Biochemist: The thiamine biosynthesis protein ThiS from Desulfovibrionaceae offers an exposed strand edge, with greasy side chains among charged ones. How does a nanobody satisfy both?

The target is: MTEYTPPTITVRIQPEEQVVTMPRVKTVLQLLKKLEIRPGTALVARNGELLTPDREVLPNDELLVRKVTSSG

The starting nanobody is: QVQLVESGGGSVQAGGSLRLSCAASGSTSGIRMRGWFRQAPGKEREGVAALNTRDGIEYYANSVKGRFTVSLDNAKNTVYLQMNSLKPEDTALYYCAASHSSLGDISSAEKYDYWGQGTQVTVSA

Backbone model:
């Protein structure tokens, strides 16, 4: 069996100010699911550009996830 | 029940490295998160690093990004914290912790079910 290590991504999560290292997922939606963040409750950005959930996550991406507080 | 035992603490000069170990025993099959917290005198306990044991996602406080690495040895049921480029502000009592819950962050100490006794890390200028 040939071992395969997928590329990783780095995600900074606010407001907690945490940095997450994880295997690359393909889309922003998949990223939020892996981090157990409900879509629509966080903003995701790359280099200051907001990304919609259908956008591709790139190998070695450095992304920002800003959680927003909602009333419940 | 799960028991956690830390080791590897000590004193080093700034710029040095230490590796902390946290061996787990008991009924560990349901543990989803293994992590490290620290508490300096007069400060609140803070999350340092953690690993989700099922998907391998690693979480780090921004203050330790690029300097600390969390890892797991499943065969030894032991989590490690490799600490490089240590600074005096890293001086603290370091605790390992474990949770049955999958956590989306490492800041909530109350969500961890099991705790070790703590191991002291002292970094001198």
């Amino acid at each position: 069996m040939t071992e395969y290590t997928p590329p990783t991504i780095t995600v900074r999560i606010q407001p907690e100010e945490q940095v997450v290292t994880m295997p690359r997922v393909k889309t922003v939606l998949q990223l939020l699911k892996k981090l157990e963040i409900r879509p629509g409750t966080a903003l995701v950005a790359r280099n200051g550009e907001l990304l919609t959930p259908d956008r591709e996550v790139l190998p070695n991406d450095e992304l920002l996830v800003r959680k927003v507080t909602s009333s419940g | 029940q799960v028991q956690l035992v830390e080791s590897g603490g000590g004193s080093v000069q700034a710029g040095g490295s230490l590796r902390l170990s946290c061996a787990a025993s008991g009924s560990t099959s349901g543990i989803r998160m293994r992590g490290w917290f620290r508490q300096a005198p007069g400060k609140e306990r803070e999350g340092v690093a953690a690993l989700n044991t099922r998907d391998g996602i690693e979480y780090y406080a921004n203050s330790v990004k690029g300097r600390f690495t969390v890892s797991l040895d499943n065969a030894k049921n032991t989590v490690y914290l490799q600490m490089n480029s240590l600074k005096p502000e890293d001086t603290a009592l370091y605790y390992c912790a474990a949770s049955h819950s999958s956590l989306g962050d490492i800041s909530s100490a109350e969500k961890y079910d099991y705790w070790g006794q703590g191991t002291q890390v002292t970094v001198s200028a």

Structural biologist: Every structure and change in binding here is computed, not measured. Numbering is sequential along each chain. Changes are always in the binder, and the partners they touch belong to the target. Each round is compared with the working design, the best so far.

Biochemist: We begin with I57L+Y59T+G104V. In CDR2, Ile57 rests against target Met22, Lys34 and Leu35, and Tyr59 against Val20; Gly104 in CDR3 has no lasting partner. Does the binder stick better?

Structural biologist: No, predicted binding is worse. No reliable pose emerges, so disturbed hydrophobic packing is only a guess.

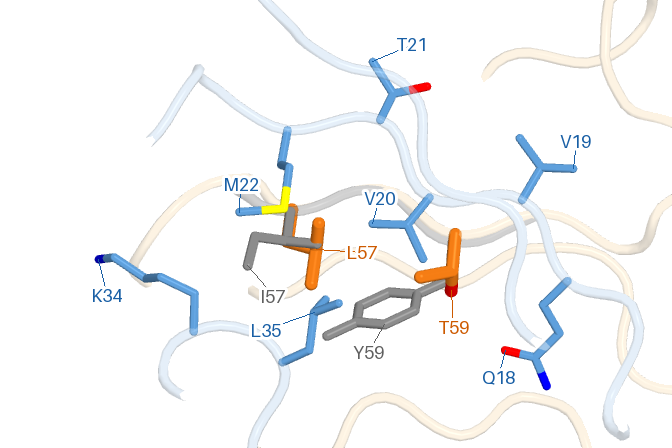
I57L and Y59T overlaid on the earlier pose near target Val20 and Met22, with old side chains gray, new ones orange and target residues blue. Throughout, dashed lines are the polar contacts of just the one model drawn; the text follows the consensus of the predictions, so the two can differ.

Biochemist: Does Y59V+G104D+D105S make it less effective? Besides Tyr59 and Gly104, this replaces Asp105, which sits near the like-charged target Glu16.

Structural biologist: No, it is predicted to be about equally effective. The pose is too uncertain to explain why, and we keep the starting design.

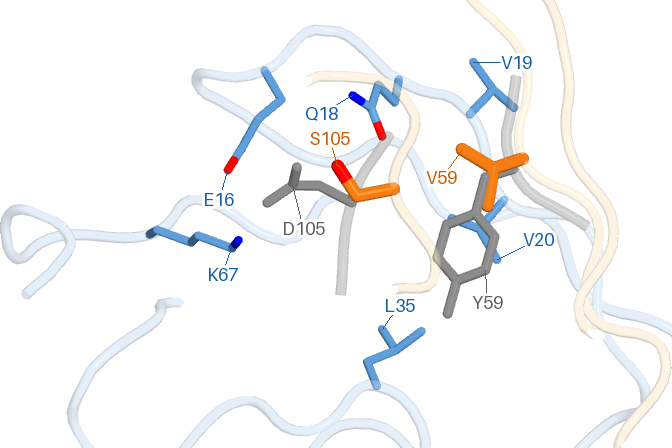
Y59V and D105S with target Glu16, Gln18 and Val20.

Biochemist: In D55Q+E58G+Y59N, Asp55 grazes target Lys34, Glu58 pairs backbones with Thr21, and Tyr59 covers Val20. Does this weaken binding?

Structural biologist: Yes, in the prediction. There is no trustworthy pose, though glycine's flexibility might loosen the paired strand.

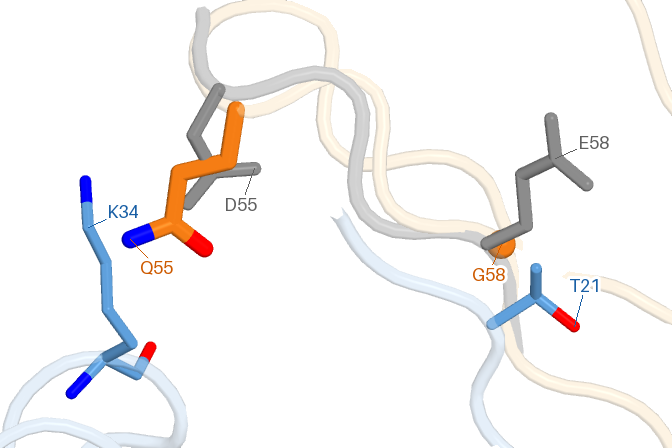
D55Q and E58G overlaid on the earlier pose, beside target Thr21 and Lys34.

Biochemist: G104Q+D105S+I106P reaches Ile106, which lies against target Gln18 and hydrogen-bonds to it through the backbone. Does the binder hold better?

Structural biologist: No, computed binding worsens, with no dependable pose. Proline lacks an amide hydrogen and restricts the backbone, which could spoil that bond.

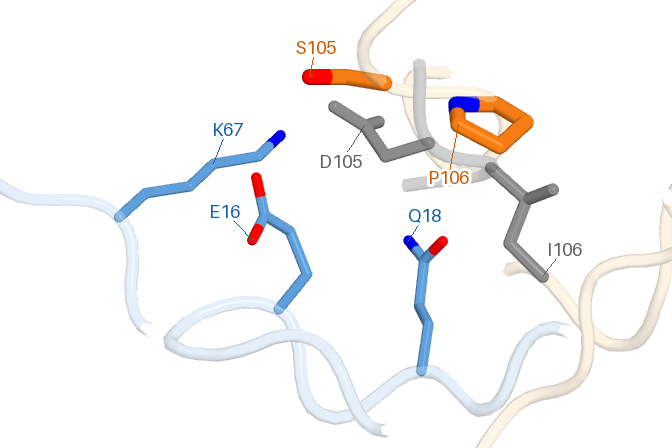
D105S and I106P overlaid on the earlier pose, near target Glu16 and Gln18.

Biochemist: Is the binder less effective with E58Y+D105E+I106E, at the positions facing target Thr21, Glu16 and Gln18?

Structural biologist: Yes, less effective by prediction. Its placement is unresolved, but extra acid near Glu16 may be unwelcome.

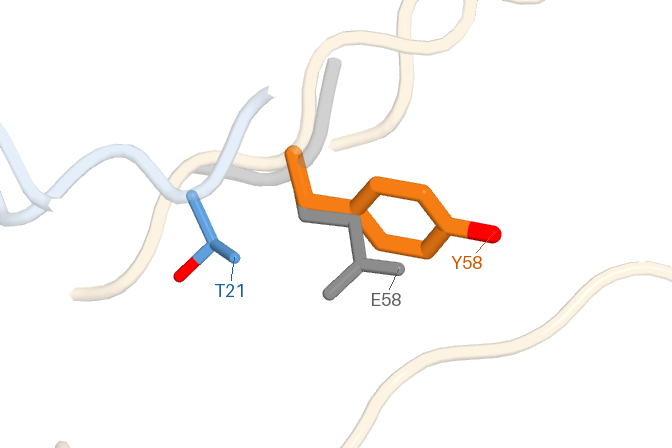
E58Y overlaid on the earlier pose, beside target Thr21.

Biochemist: What about D55E+H100L+G104T? Asp55 only brushes target Lys34, while His100 and Gly104 have no consistent partners. Is binding weakened?

Structural biologist: No, predicted binding is far stronger, and this becomes the working design. Glu55 forms a salt bridge with Lys34, probably through its longer reach. Thr104 nestles against target Glu36 and hydrogen-bonds to Lys67 and, through its backbone, Gln18. Leu100 makes no lasting contact. Both new anchors plausibly help, but neither is isolated.

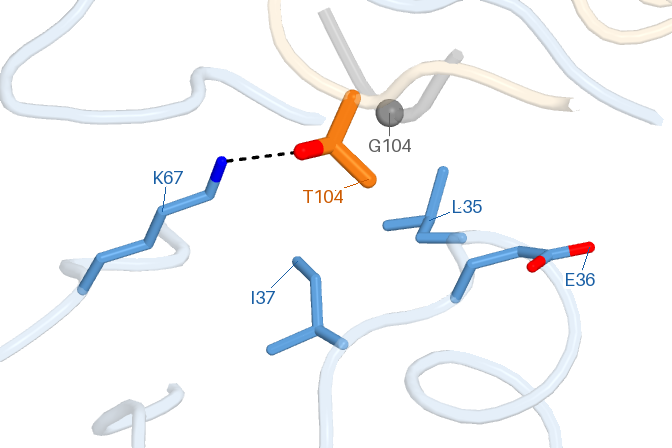
G104T with target Leu35, Glu36 and Lys67.

Biochemist: Next is G56Q+T104S+D105E. Gly56 skims target Thr21, Met22 and Pro23, Thr104 holds Gln18, Glu36 and Lys67, and Asp105 lies against Glu16. Does it stick better?

Structural biologist: No, modelled binding is far worse. Gln56 adds nothing, Ser104 loses the Gln18 bond, and binder Ser102 loses its bond to Glu36. Glu105 gains a salt bridge with Lys67 but remains beside Glu16. Threonine's methyl may help set the loop's shape.

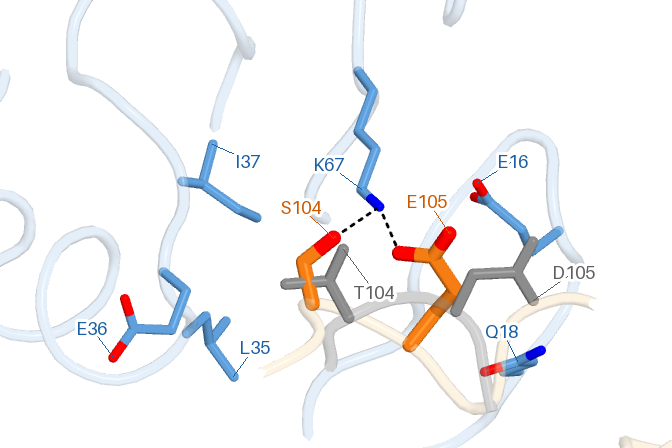
T104S and D105E with target Glu16, Gln18, Glu36 and Lys67.

Biochemist: Does Y59D+T104V+I106T make it less effective? Tyr59 now covers target Val20 and Leu35, and the other two bond to Gln18.

Structural biologist: Yes, far less, the prediction says, and no credible pose remains. Valine lacks threonine's hydroxyl and aspartate suits a greasy patch poorly; either could contribute.

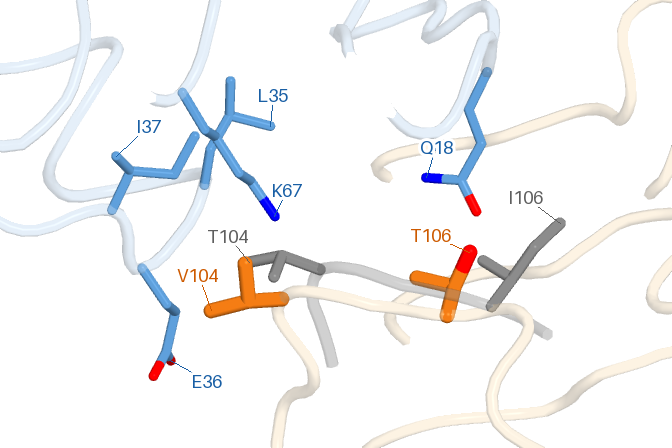
T104V and I106T overlaid on the earlier pose, near target Gln18 and Glu36.

Biochemist: Y59R+S102T+T104S alters Tyr59 and Thr104 again, plus Ser102, which hydrogen-bonds to target Glu36. Does that weaken binding?

Structural biologist: Yes, predicted binding falls. Arg59 bonds to Gln18 instead of covering Val20 and Leu35, Thr102 hardly reaches Glu36, and Ser104 disengages. Contacts gained elsewhere apparently cannot compensate.

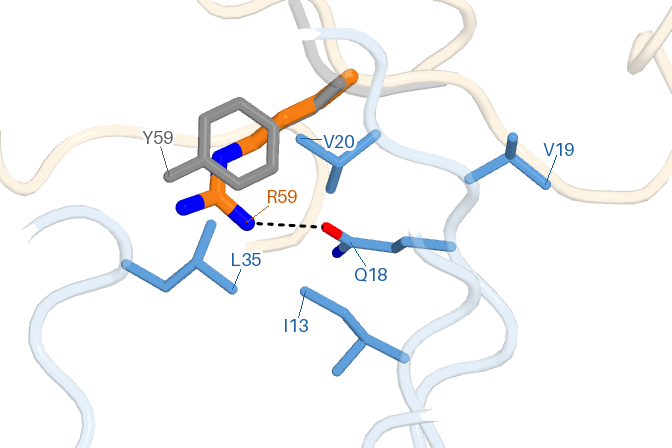
Y59R with target Gln18, Val20 and Leu35.

Biochemist: Take E55R+S102N+D105K. Glu55 pairs with target Lys34, Ser102 with Glu36, and Asp105 faces Glu16. Does the binder stick better?

Structural biologist: No, computed binding is worse, although Arg55 forms a salt bridge with Glu36, Lys105 does so with Glu16, and Asn102 keeps its bond. Losing the Lys34 bridge and Thr104's bond to Gln18 may outweigh those gains.

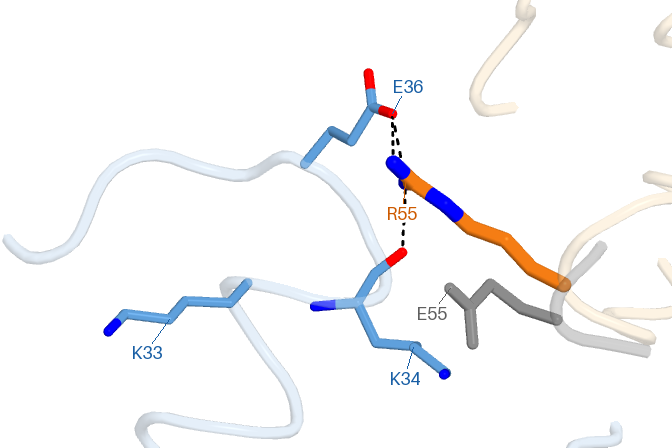
E55R with target Lys33, Lys34 and Glu36.

Biochemist: In T53V+D105N+S107N, Thr53 has no regular partner, Asp105 adjoins target Glu16, and Ser107 grazes Gln18. Is the binder less effective?

Structural biologist: No, it is predicted to be more effective, and all three carry forward. Asn105 only brushes Glu16 and Gln18, while Val53 and Asn107 hold nothing steadily. Relief of repulsion is a plausible reason, though the changes are not separated.

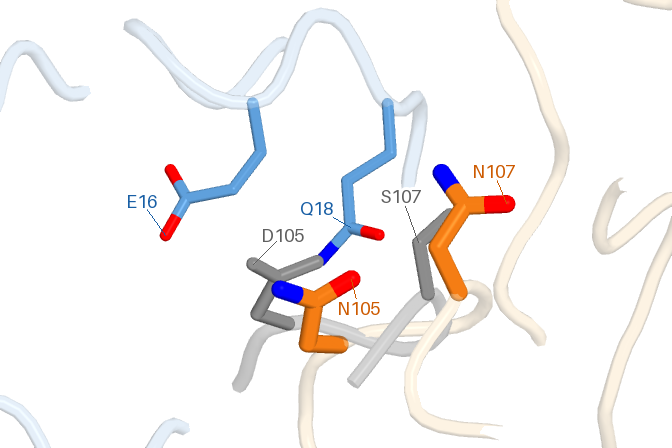
D105N and S107N with target Glu16 and Gln18.

Biochemist: Does E55N+Y59R+S102G weaken binding? Glu55 bridges to target Lys34, Tyr59 covers Val20, and Ser102 now just grazes Glu36.

Structural biologist: Yes, in the model it does. Asn55 loses the salt bridge, Arg59 only skims the hydrophobic patch, and Gly102 lets go. The first two losses seem likelier to matter.

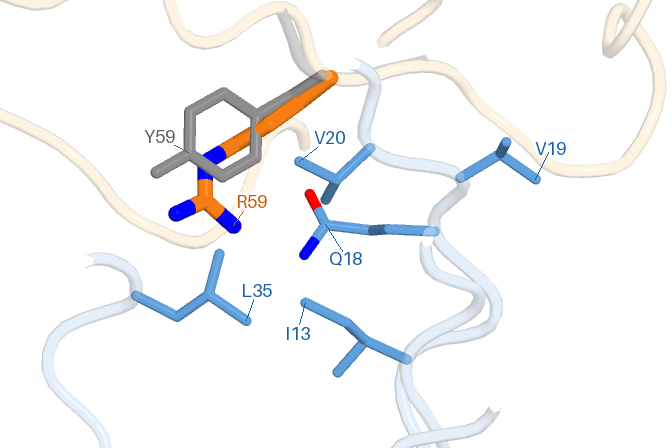
Y59R with target Ile13, Val20 and Leu35.

Biochemist: With G56T+I57N+S102L, Gly56 skims target Thr21 to Pro23, Ile57 rests on Met22 and Lys34, and Ser102 borders Glu36. Is sticking improved?

Structural biologist: No, predicted binding is much worse. Thr56 gains little and Asn57 retains only Met22. Leu102 leans on Glu36, but binder Thr104 no longer does. A polar amide probably suits Met22 poorly.

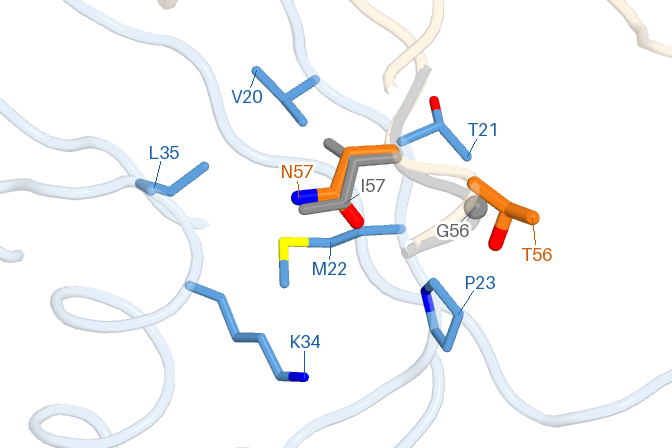
I57N and G56T with target Met22, Pro23 and Lys34.

Biochemist: Is E58N+S102R+I106P less effective? Glu58 pairs backbones with target Thr21, Ser102 brushes Glu36, and Ile106's backbone bonds to Gln18.

Structural biologist: Yes, far less effective as modelled. Asn58 preserves the pairing and Arg102 gains a salt bridge with Glu36, but both Pro106 and Thr104 lose their backbone bonds to Gln18, likely the greater cost.

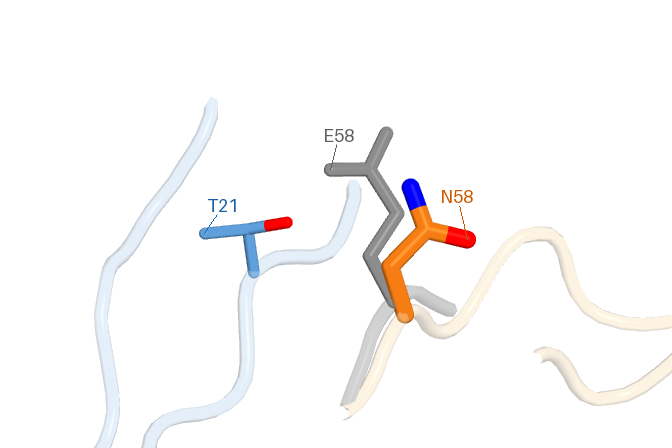
E58N beside target Thr21.

Biochemist: I31V+R32Y+L103V changes two CDR1 residues and one in CDR3, none in steady contact with the target. Does it weaken binding?

Structural biologist: No, predicted binding strengthens, giving a new working design. The replacements make no steady contacts either, and Ile57 loses touch with target Lys34, so the contacts do not explain it.

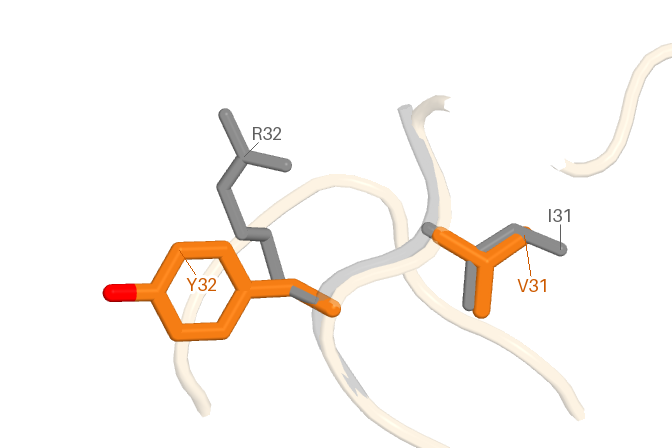
I31V and R32Y, with no target residue close enough to draw.

Biochemist: Does I57L+Y59I+I106Y help it stick? Ile57 sits on target Met22, Tyr59 on Val20, and Ile106 bonds to Gln18.

Structural biologist: No, computed binding is far worse. Leu57 adds contact with Val20 and Ile59 with Gln18, but Tyr106 loses the backbone bond. Being hydrophobic seems insufficient; shape probably matters too.

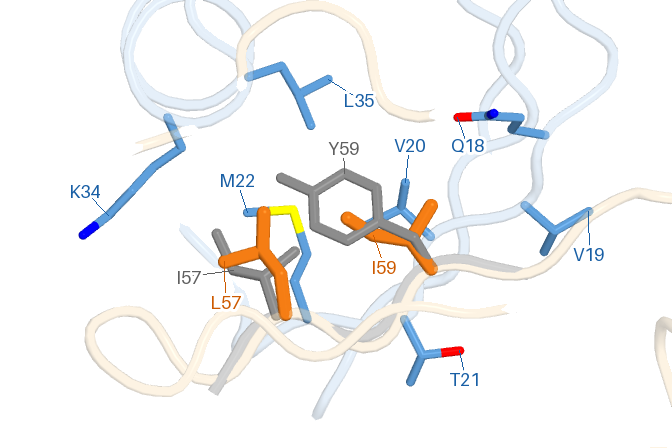
I57L and Y59I with target Gln18, Val20 and Met22.

Biochemist: I57M+E58Q+Y59S replaces the stretch facing target Met22, Thr21 and Val20. Does that render it less effective?

Structural biologist: Yes, much less, by prediction. Met57 touches Val20 and Met22, and Gln58 keeps the backbone pairing, but Ser59 scarcely reaches Val20. The missing ring is a reasonable suspect.

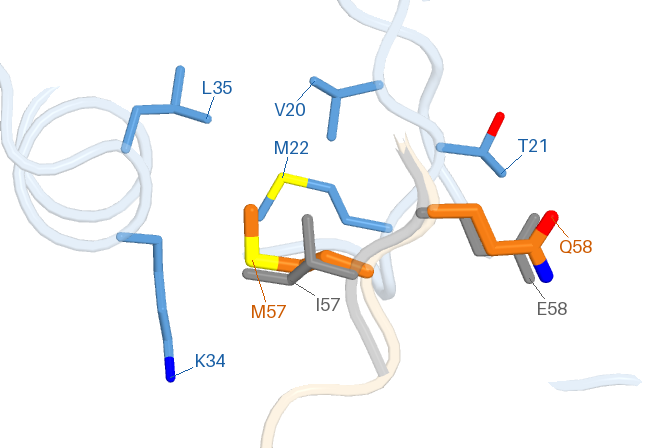
I57M and E58Q with target Val20, Thr21 and Met22.

Biochemist: Does I57Q+Y59T+T104M weaken binding? Alongside the Met22 and Val20 contacts, it alters Thr104, which holds target Gln18 and Glu36.

Structural biologist: Yes, predicted binding drops sharply. Yet those contacts persist, Gln57 bonds to Lys34's backbone, and Met104 reaches Leu35. The contacts offer no clear explanation.

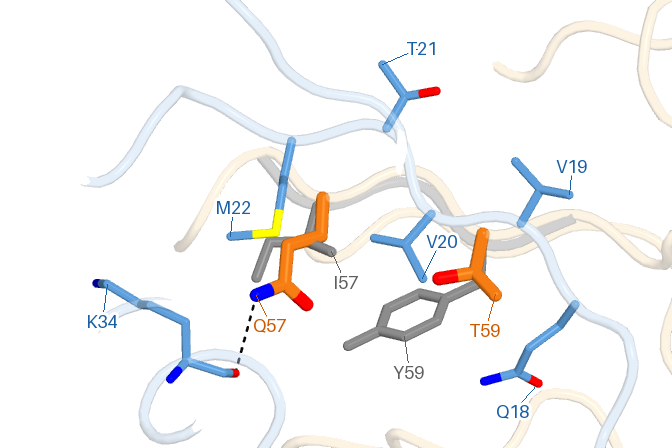
I57Q and Y59T with target Val20, Met22 and Lys34.

Biochemist: Consider S102N+N105H+I106H. Ser102 bonds to target Glu36, Asn105 grazes Glu16 and Gln18, and Ile106 holds Gln18. Does it stick better?

Structural biologist: No, modelled binding is worse. Asn102 keeps its bond, His105 presses against Glu16 and Gln18, and His106 adds a hydrogen bond to Gln18. These contacts do not account for the decline.

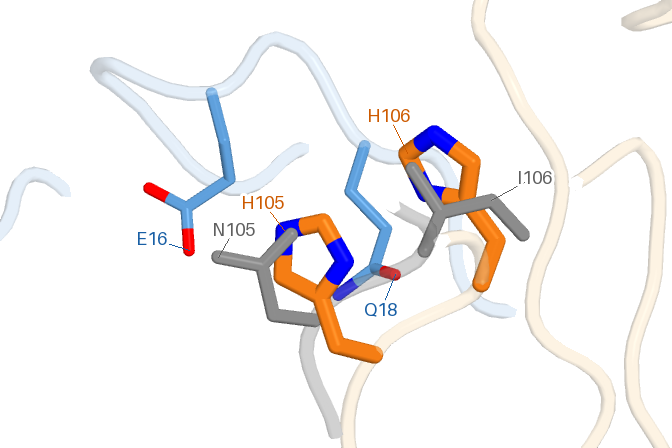
I106H and N105H with target Glu16 and Gln18.

Biochemist: Which design comes out best?

Structural biologist: The one combining D55E+H100L+G104T, T53V+D105N+S107N and I31V+R32Y+L103V. It is predicted to bind far better than the start, with a confidently modelled interface.

Its sequence is: QVQLVESGGGSVQAGGSLRLSCAASGSTSGVYMRGWFRQAPGKEREGVAALNVREGIEYYANSVKGRFTVSLDNAKNTVYLQMNSLKPEDTALYYCAASLSSVTNINSAEKYDYWGQGTQVTVSA

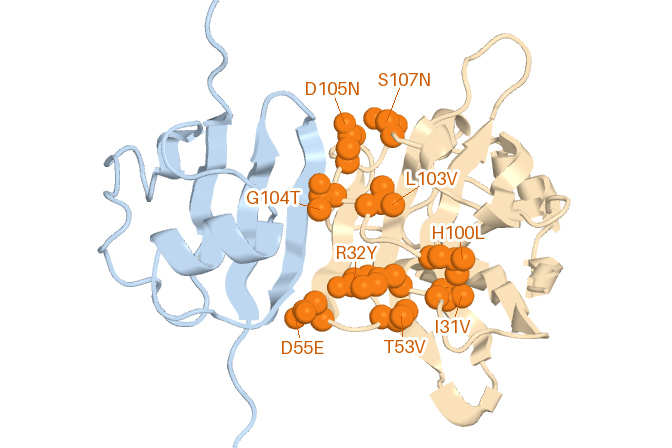
The whole final complex, target pale blue and binder pale orange, with side chains that differ from the start as orange spheres.

Biochemist: So what does this target want?

Structural biologist: The predictions favor backbone pairing of binder Glu58, Tyr60 and Asn62 with target Thr21, Val19 and Glu17. Beside that strand, they favor branched, hydrophobic Ile57 on target Met22, aromatic Tyr59 on Val20, and a long acid at binder position 55 to reach Lys34. In CDR3, they favor small, polar Ser102 bonding to target Glu36, Thr104 and Ile106 holding Gln18 through their backbones, and neutral Asn105 near Glu16.

They argue against proline at binder position 106, acid at 105, and disturbing Ile57, Tyr59 or Thr104. Extra salt bridges do not rescue predicted binding when the Gln18 backbone bonds are lost. Since changes always come in groups, each single-position preference remains an inference.